# Exploring a minibinder interface with CGSHiGG_04185

The target is the UPF0225 protein CGSHiGG_04185 from Haemophilus influenzae.

Target sequence: MSEISTALSEDCPCQSSHHYADCCGKFHLRQAFPETAEQLMRSRYTAYVLKNIPYIVVTTVPSQQTLLKPRLLQEWADNTTWLGLEILKTESLTKTQSAVEFKAIFQGEECEQAHQERSIFVKIEDRWYFVDPTVSLPTMKQPCVCGSGKKFKHCCGGFL

Starting minibinder: NRELRREARRSFEELARLLESGEGFGEALNILRRLRREVQSRASQRWAKETFEEQIERLRRATTSEEGKERYDDLRAVYRLAMPN

Computed backbone of the complex, before any changes:
């Protein structure tokens, strides 16, 4: 029995107050697609909780997907016990870029710790994607990772 | 922040020994998380990022084998996953 199957009957790990099946689960099963950057961010958090690394890969900006190291993402998920999620702020930066600032609580060696991050998301052909700053990025004068044709500095790079 | 740089150097040397043993991705992550907590209370995120990247690159350049270089590239990836934007 997969962790996704078991989780369908439970509250969503993203702490939205909805059952997983009606919240992040529908996105993981590709029955629907996130309509906002916040929905995507919550679904990616939940994917890490459930160790659904394929979902992390396919929801990353397409040009960055081959730059990811799924083995290390899996290790990170396996070595992190997530305890909760708090959305601190959401911002519509442009029609196609949004920021989500959040605090994800995990179990440290001696106490609960927070991973706080301001994540940038871009909408490409009506689908939201995470812009991953941890992999190789184009220079500021090169085309943006989102495929818009704009220079990185004047597109997603300006928000990183 | 001379003391923080010294602490970072010692921590990354410990990470290097852990990674050579072939154990302890979880241990490596714990060390990075402790170092992140110490730095968050004492220095800017930019300073921390520059200092940690410098330490990783220093260790990578000191290694002569391709296996060793790959190990430090993995460490860099882990570090980037563990550090906030």
């Amino acid at each position: 029995m997969s962790e996704i199957s078991t989780a369908l009957s439970e509250d969503c790990p993203c702490q939205s107050s909805h059952h997983y099946a009606d919240c992040c689960g529908k996105f993981h099963l590709r029955q629907a697609f996130p309509e906002t950057a916040e929905q995507l961010m919550r679904s990616r958090y939940t994917a890490y909780v459930l160790k659904n690394i394929p979902y992390i890969v396919v929801t990353t900006v397409p040009s960055q997907q081959t730059l990811l190291k799924p083995r290390l993402l899996q290790e990170w998920a396996d070595n992190t016990t997530w305890l909760g999620l708090e959305i601190l702020k959401t911002e519509s930066l442009t029609k196609t870029q949004s920021a989500v600032e959040f605090k994800a609580i995990f179990q440290g060696e001696e106490c609960e710790q927070a991973h706080q991050e301001r994540s940038i998301f871009v909408k490409i052909e009506d689908r939201w994607y995470f812009v991953d700053p941890t992999v190789s990025l184009p220079t500021m004068k090169q085309p943006c990772v989102c495929g818009s044709g704009k220079k990185f500095k004047h597109c997603c790079g300006g928000f990183l | 922040n001379r003391e923080l740089r010294r602490e970072a150097r010692r921590s990354f040397e410990e990470l290097a020994r852990l990674l050579e043993s072939g154990e302890g991705f979880g241990e490596a992550l714990n060390i990075l998380r402790r170092l992140r907590r110490e730095v968050q209370s004492r220095a800017s995120q930019r300073w921390a990022k520059e200092t940690f990247e410098e330490q990783i690159e220093r260790l990578r350049r000191a290694t002569t084998s391709e296996e060793g270089k790959e190990r430090y590239d993995d460490l860099r990836a882990v570090y980037r996953l563990a550090m906030p934007n």

All structures and binding changes here are computational predictions rather than measurements.

## Helices 2 and 4 and the binder's tail

The first variant, p.Phe25Arg with p.Pro84His, is likely a wash. In the starting design, Phe25 of binder helix 2 rests against target Glu75, and Pro84 in the C-terminal tail grazes target His115 and Gln116. The new arginine finds no stable partner, while the histidine lies against target Thr134 and hydrogen bonds through its backbone to target His115. The binder also docks differently, so this tie says little about whether arginine suits the original site. The starting design remains the baseline, the best design so far and the parent of the next variant.

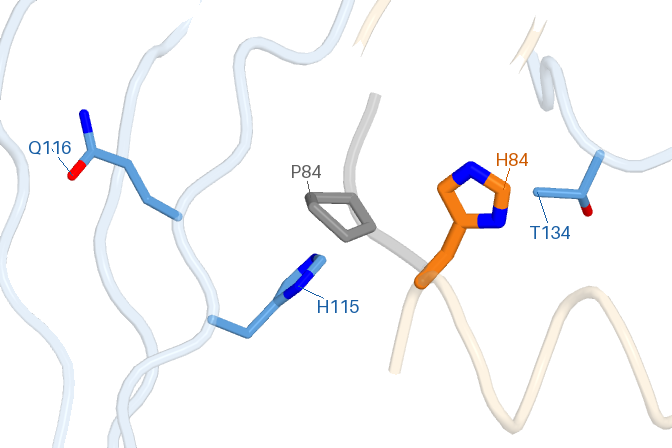
The p.Pro84His mutation, with the old side chain in gray, the new one in orange, and target His115, Gln116 and Thr134 in blue. Throughout, dashed lines are the polar contacts of just the one model drawn; the text goes by what most predictions agree on, which may be fewer bonds.

With p.Val39Phe and p.Ala77Phe in place, the binder is predicted to outperform the baseline. Its loop position 39 makes no lasting target contact either way. On helix 4, Ala77 only brushes target Lys69 and Leu72, whereas Phe77 nestles against target Leu68, Lys69, Leu72 and Leu73. Leucines and the hydrocarbon stem of a lysine are good company for an aromatic ring, which suggests a reason for the gain, though neither mutation is tested alone. Elsewhere, binder Phe25 picks up target Trp76, and binder Arg34 loses its salt bridge to target Glu109. Both mutations carry forward.

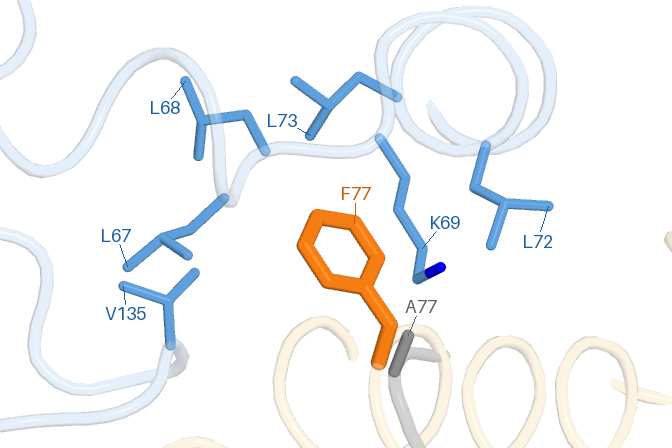
The p.Ala77Phe mutation beside target Leu67, Leu68, Lys69, Leu72, Leu73 and Val135.

Engineered into the baseline, p.Gly26Tyr and p.Arg36His greatly loosen predicted binding. Both sit on helix 2, where Gly26 skims target Asn79 and Arg36 hydrogen bonds to target His115. The variant cannot be placed reliably on the target, so its contacts are unknown. Tyrosine may crowd a spot that had no side chain, or histidine may lack arginine's reach. Neither is kept.

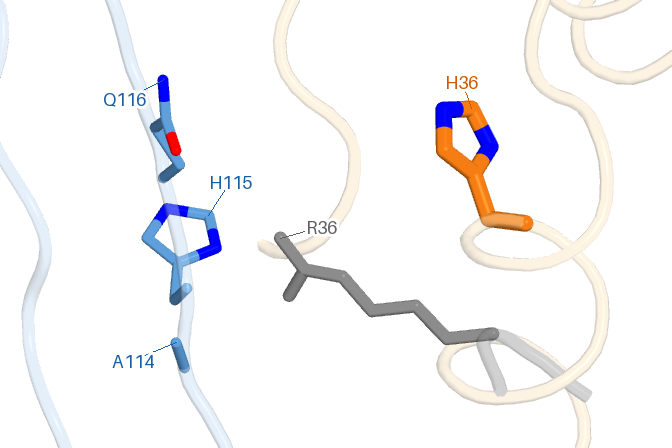
The p.Arg36His mutation with target Ala114, His115 and Gln116.

Introducing p.Arg37Ser and p.Phe77Glu is expected to lower binding sharply. In the baseline, Arg37 on helix 2 leans on target Gln113, and binder Phe77 covers the target's leucine patch. No trustworthy docking emerges for the variant. Serine gives up most of arginine's length, and glutamate would bring a charge to a greasy surface, so either could contribute. The baseline stands.

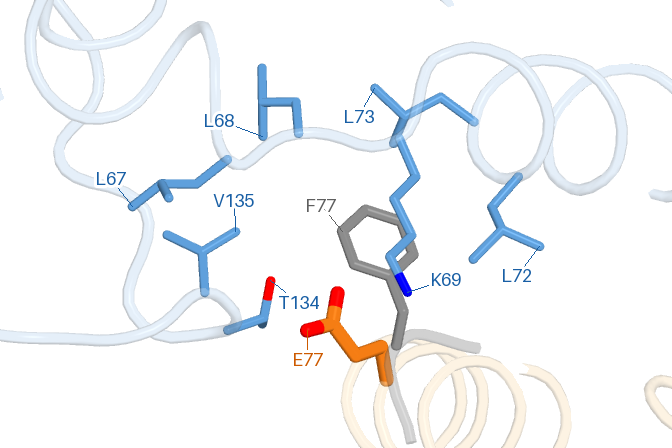
The p.Phe77Glu mutation with target Leu67, Leu68, Lys69, Leu72, Leu73, Thr134 and Val135.

For p.Gln55His with p.Pro84Ala, the computed call is better. Binder position 55, on helix 3, has no consistent contact before or after. In the tail, Pro84 presses on target His115, while Ala84 only grazes target His115, Gln116, Glu117 and Thr134. Next door, binder Asn85 gains a backbone-to-backbone hydrogen bond with target Arg118. Binder Phe77 also reaches target Val135, although binder Arg33 loses its hydrogen bond to the backbone of target Asn79. Removing proline's rigid ring may free the tail to align with the target, but a contribution from His55 cannot be excluded. Both mutations join the baseline.

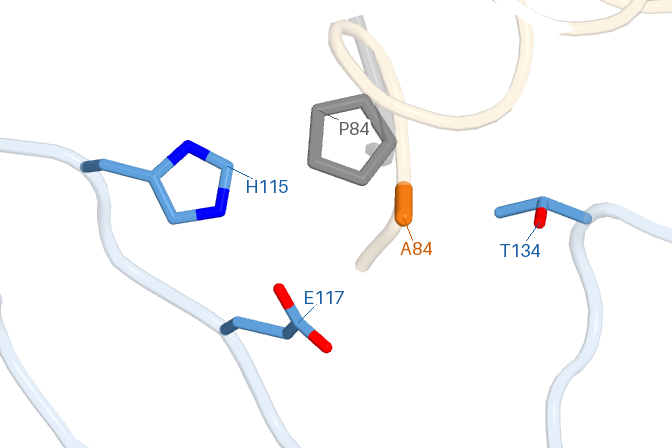
The p.Pro84Ala mutation near target His115, Glu117 and Thr134.

## Side chains along the binding face

On its own, p.Arg36Tyr is likely a major setback. In the current baseline, binder Arg36 hydrogen bonds to the backbone of target Gln116. With tyrosine there, the binder's placement becomes uncertain. A stiff ring probably cannot deliver a hydrogen bond donor where the long, flexible arginine does, a reading that also fits the earlier variant containing His36. Arginine stays.

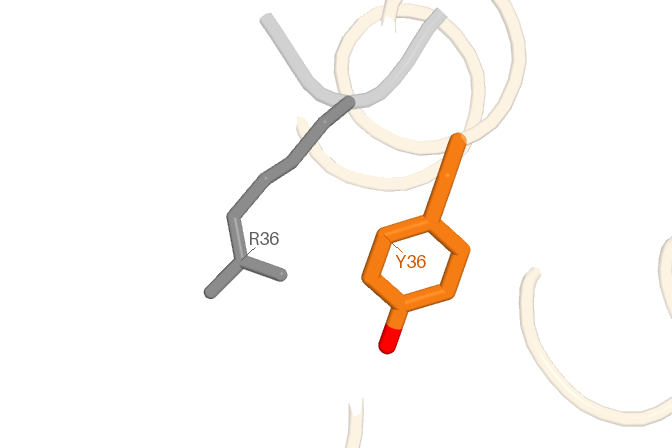
The p.Arg36Tyr mutation, with the baseline binder overlaid on the variant's pose.

With p.Leu81Met in place, the binder slightly outperforms the baseline in the prediction. Both side chains extend from helix 4 to target Leu73 and Trp76, and binder Phe77 gives up its contact with target Val135. The contacts alone do not explain the small gain, though unbranched methionine may adapt a little better to this hydrophobic surface. Met81 is carried forward.

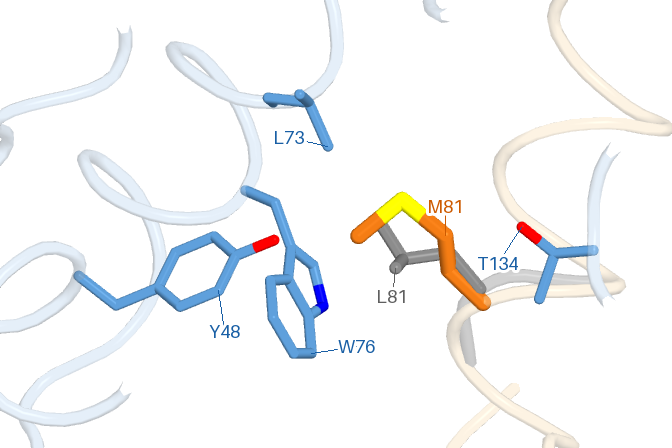
The p.Leu81Met mutation among target Tyr48, Leu73, Trp76 and Thr134.

Built into the baseline, p.Phe25Asp and p.Arg33Asn weaken modelled binding severely. Beforehand, binder Phe25 lies across target Glu75, Trp76 and Asn79, while binder Arg33 hydrogen bonds to target Thr80 and rests against both it and target Phe106. Afterward, there is no dependable arrangement to inspect. Aspartate would replace a broad ring with a negative charge near a target glutamate, and asparagine may be too short to stand in for arginine. Their effects cannot be separated, and both are dropped.

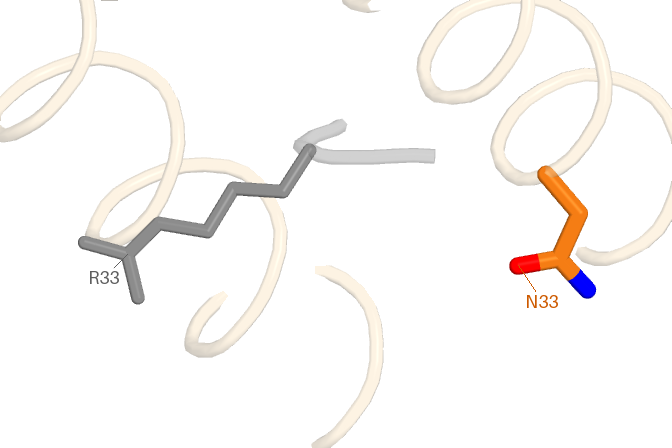
The p.Arg33Asn mutation, with the baseline binder superposed on the variant.

## In and around the helical contact surface

Introducing p.Leu32Ile and p.Lys69Arg is predicted to reduce binding steeply. Neither Leu32 on helix 2 nor the binder's own Lys69 on helix 4 has a steady target partner, yet the variant yields no convincing complex. The contacts offer no explanation. One possibility is a disturbed binder fold, since isoleucine branches next to the backbone and suits helices less well than leucine. The baseline is unchanged.

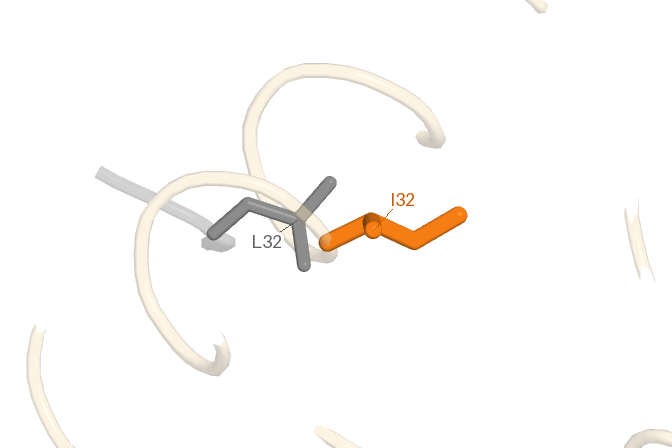
The p.Leu32Ile mutation, with the baseline binder aligned to the variant's pose.

For p.Gly68Leu, the computed call is far worse. Neither glycine nor leucine at this helix 4 position holds on to the target, but the binder shifts. Its Phe25 leaves target Glu75, Trp76 and Asn79, while its Ser44 meets target Phe106 and Gln113 and its Gln45 also meets Phe106. The added bulk may alter how the binder's helices fit together, reshaping the interface indirectly. Glycine is retained.

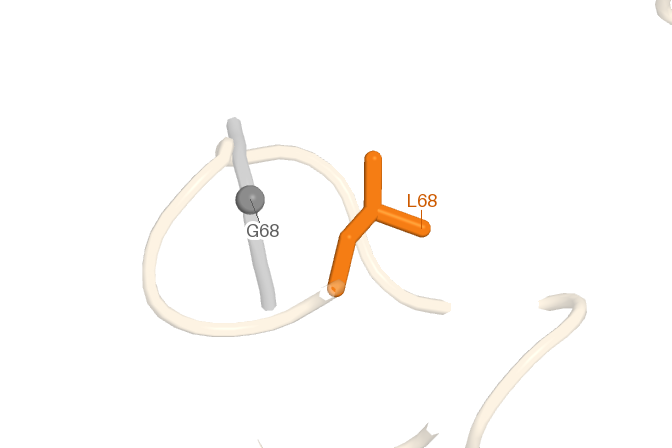
The p.Gly68Leu mutation, with the baseline binder laid over the variant.

Pairing p.Gly68Leu with the reversion p.Met81Leu is likely a large setback too. Binder Leu81 keeps methionine's partners, target Leu73 and Trp76, and adds a hydrogen bond from its backbone to Trp76. Still, the binder shifts again and its Phe25 loses the same contacts. Binder Ser44 engages target Phe106 and Glu109, and binder Arg2 comes close to the similarly charged target Arg118. Since leucine at position 81 served in earlier baselines, and p.Gly68Leu does comparable damage alone, position 68 is the probable cause. This variant is set aside.

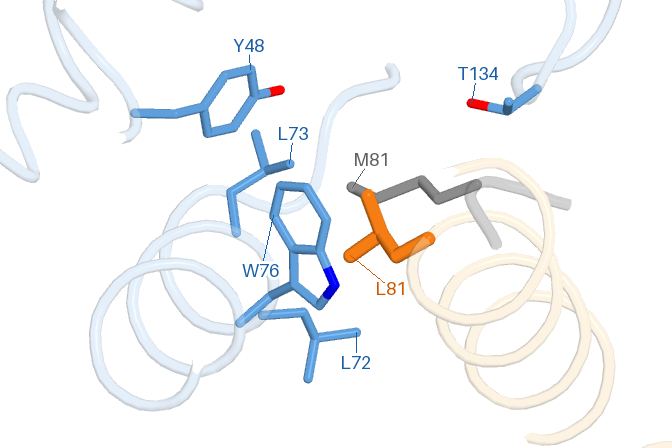
The p.Met81Leu mutation with target Tyr48, Leu72, Leu73, Trp76 and Thr134.

With p.Gln40Ala in place, the binder is expected to roughly match the baseline. This loop residue has no persistent contact with the target in either form, so trimming it apparently removes little that the interface uses. The baseline keeps Gln40.

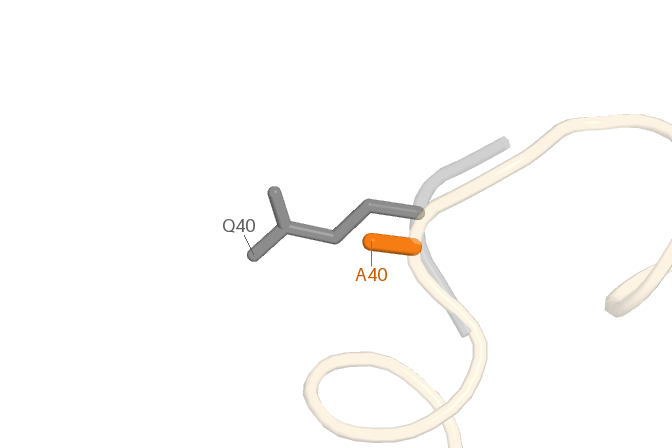
The p.Gln40Ala mutation, with no target residue near enough to draw.

Engineered into helix 2, p.Phe25Ile and p.Asn30Arg greatly loosen computed binding. In the baseline, Phe25 spans target Glu75, Trp76 and Asn79, and Asn30 sits against target Glu109 and hydrogen bonds to it. Arginine might seem a natural partner for that glutamate, but neither new side chain keeps a target contact. The binder slides, separating its Leu29 from target Trp76 and Asn79 and breaking the hydrogen bond from its Arg33 to target Thr80. Once more, binder Ser44 meets target Phe106 and Glu109, and binder Arg2 approaches target Arg118. Shape and length may matter here beyond hydrophobicity or opposite charge, though neither mutation is isolated. Both are discarded.

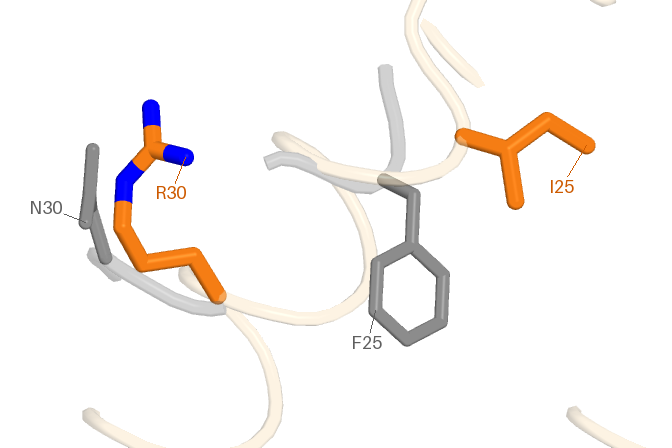
The p.Phe25Ile and p.Asn30Arg mutations, with the baseline binder overlaid on the variant's pose.

Introducing p.Asp74Gln and p.Phe77Gln on helix 4 is predicted to lower binding by a wide margin. Binder Asp74 forms salt bridges with target Lys69 and Arg71 and rests on target Leu72, whereas neutral Gln74 merely brushes Lys69 and Leu72. Of the target patch covered by Phe77, Gln77 retains only Leu72. The binder also loses the links from its Arg37, Met81 and Asn85 to target Gln113, Leu73 and Arg118, respectively. Its Phe25 gains target Leu72 and its Arg33 regains the backbone of target Asn79, but its Glu27 nears the like charge of target Glu109. Giving up charge pairing and hydrophobic cover together plausibly explains the drop, and the baseline holds.

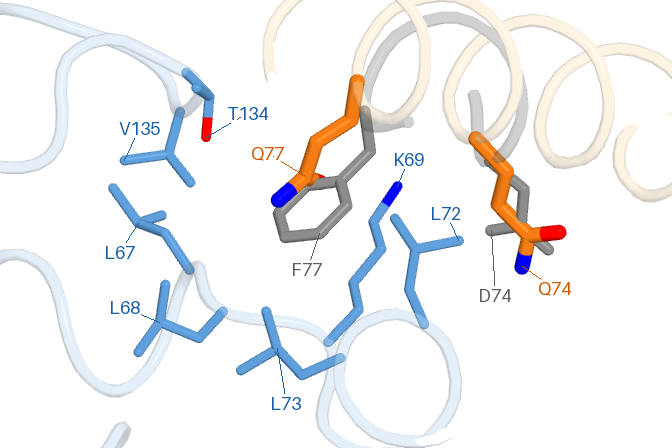
The p.Asp74Gln and p.Phe77Gln mutations with target Leu67, Leu68, Lys69, Leu72, Leu73, Thr134 and Val135.

## The whole interface

The best design combines p.Val39Phe, p.Gln55His, p.Ala77Phe, p.Leu81Met and p.Pro84Ala. It is predicted to bind far better than the starting design, with moderate confidence in the modelled interface.

Final minibinder: NRELRREARRSFEELARLLESGEGFGEALNILRRLRREFQSRASQRWAKETFEEHIERLRRATTSEEGKERYDDLRFVYRMAMAN

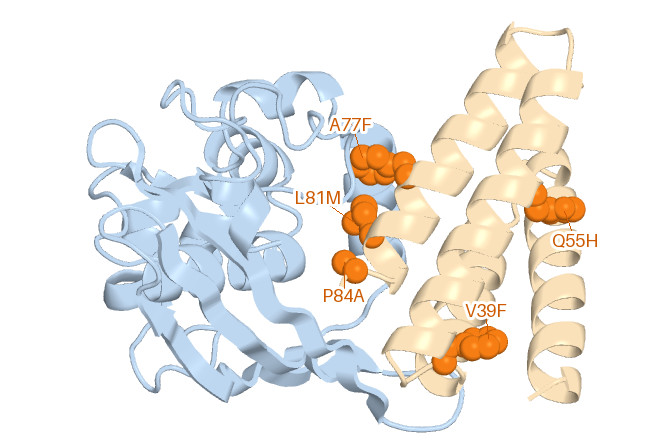
The final complex, with the target in pale blue, the binder in pale orange and side chains that differ from the start as orange spheres.

On binder helix 4, the predictions favor hydrophobic side chains bordered by a negative charge. Phe77 covers the target's leucine patch with help from Val78, methionine has a slight edge over leucine at position 81, and Asp74 pairs with target Lys69 and Arg71. Farther along, binder Arg80 rests on target Thr134, and alanine at position 84 may help the tail's backbone meet target Arg118.

On binder helix 2, the favored design has an aromatic Phe25 and a nonpolar Leu29 against target Trp76 and Asn79, plus a compact, polar Asn30 at target Glu109. Long arginines at positions 33, 36 and 37 hydrogen bond to target Thr80, the Gln116 backbone and Gln113, respectively. Of these positions, only 36 is tested alone, so the other preferences are less certain.

The predictions argue against rings at binder position 36 and leucine in place of binder Gly68. Paired mutations also caution against polar or charged residues at position 77, and against aspartate or isoleucine at position 25. Even mild substitutions at positions without target contacts deserve care, because they may move the helices that present the binding face.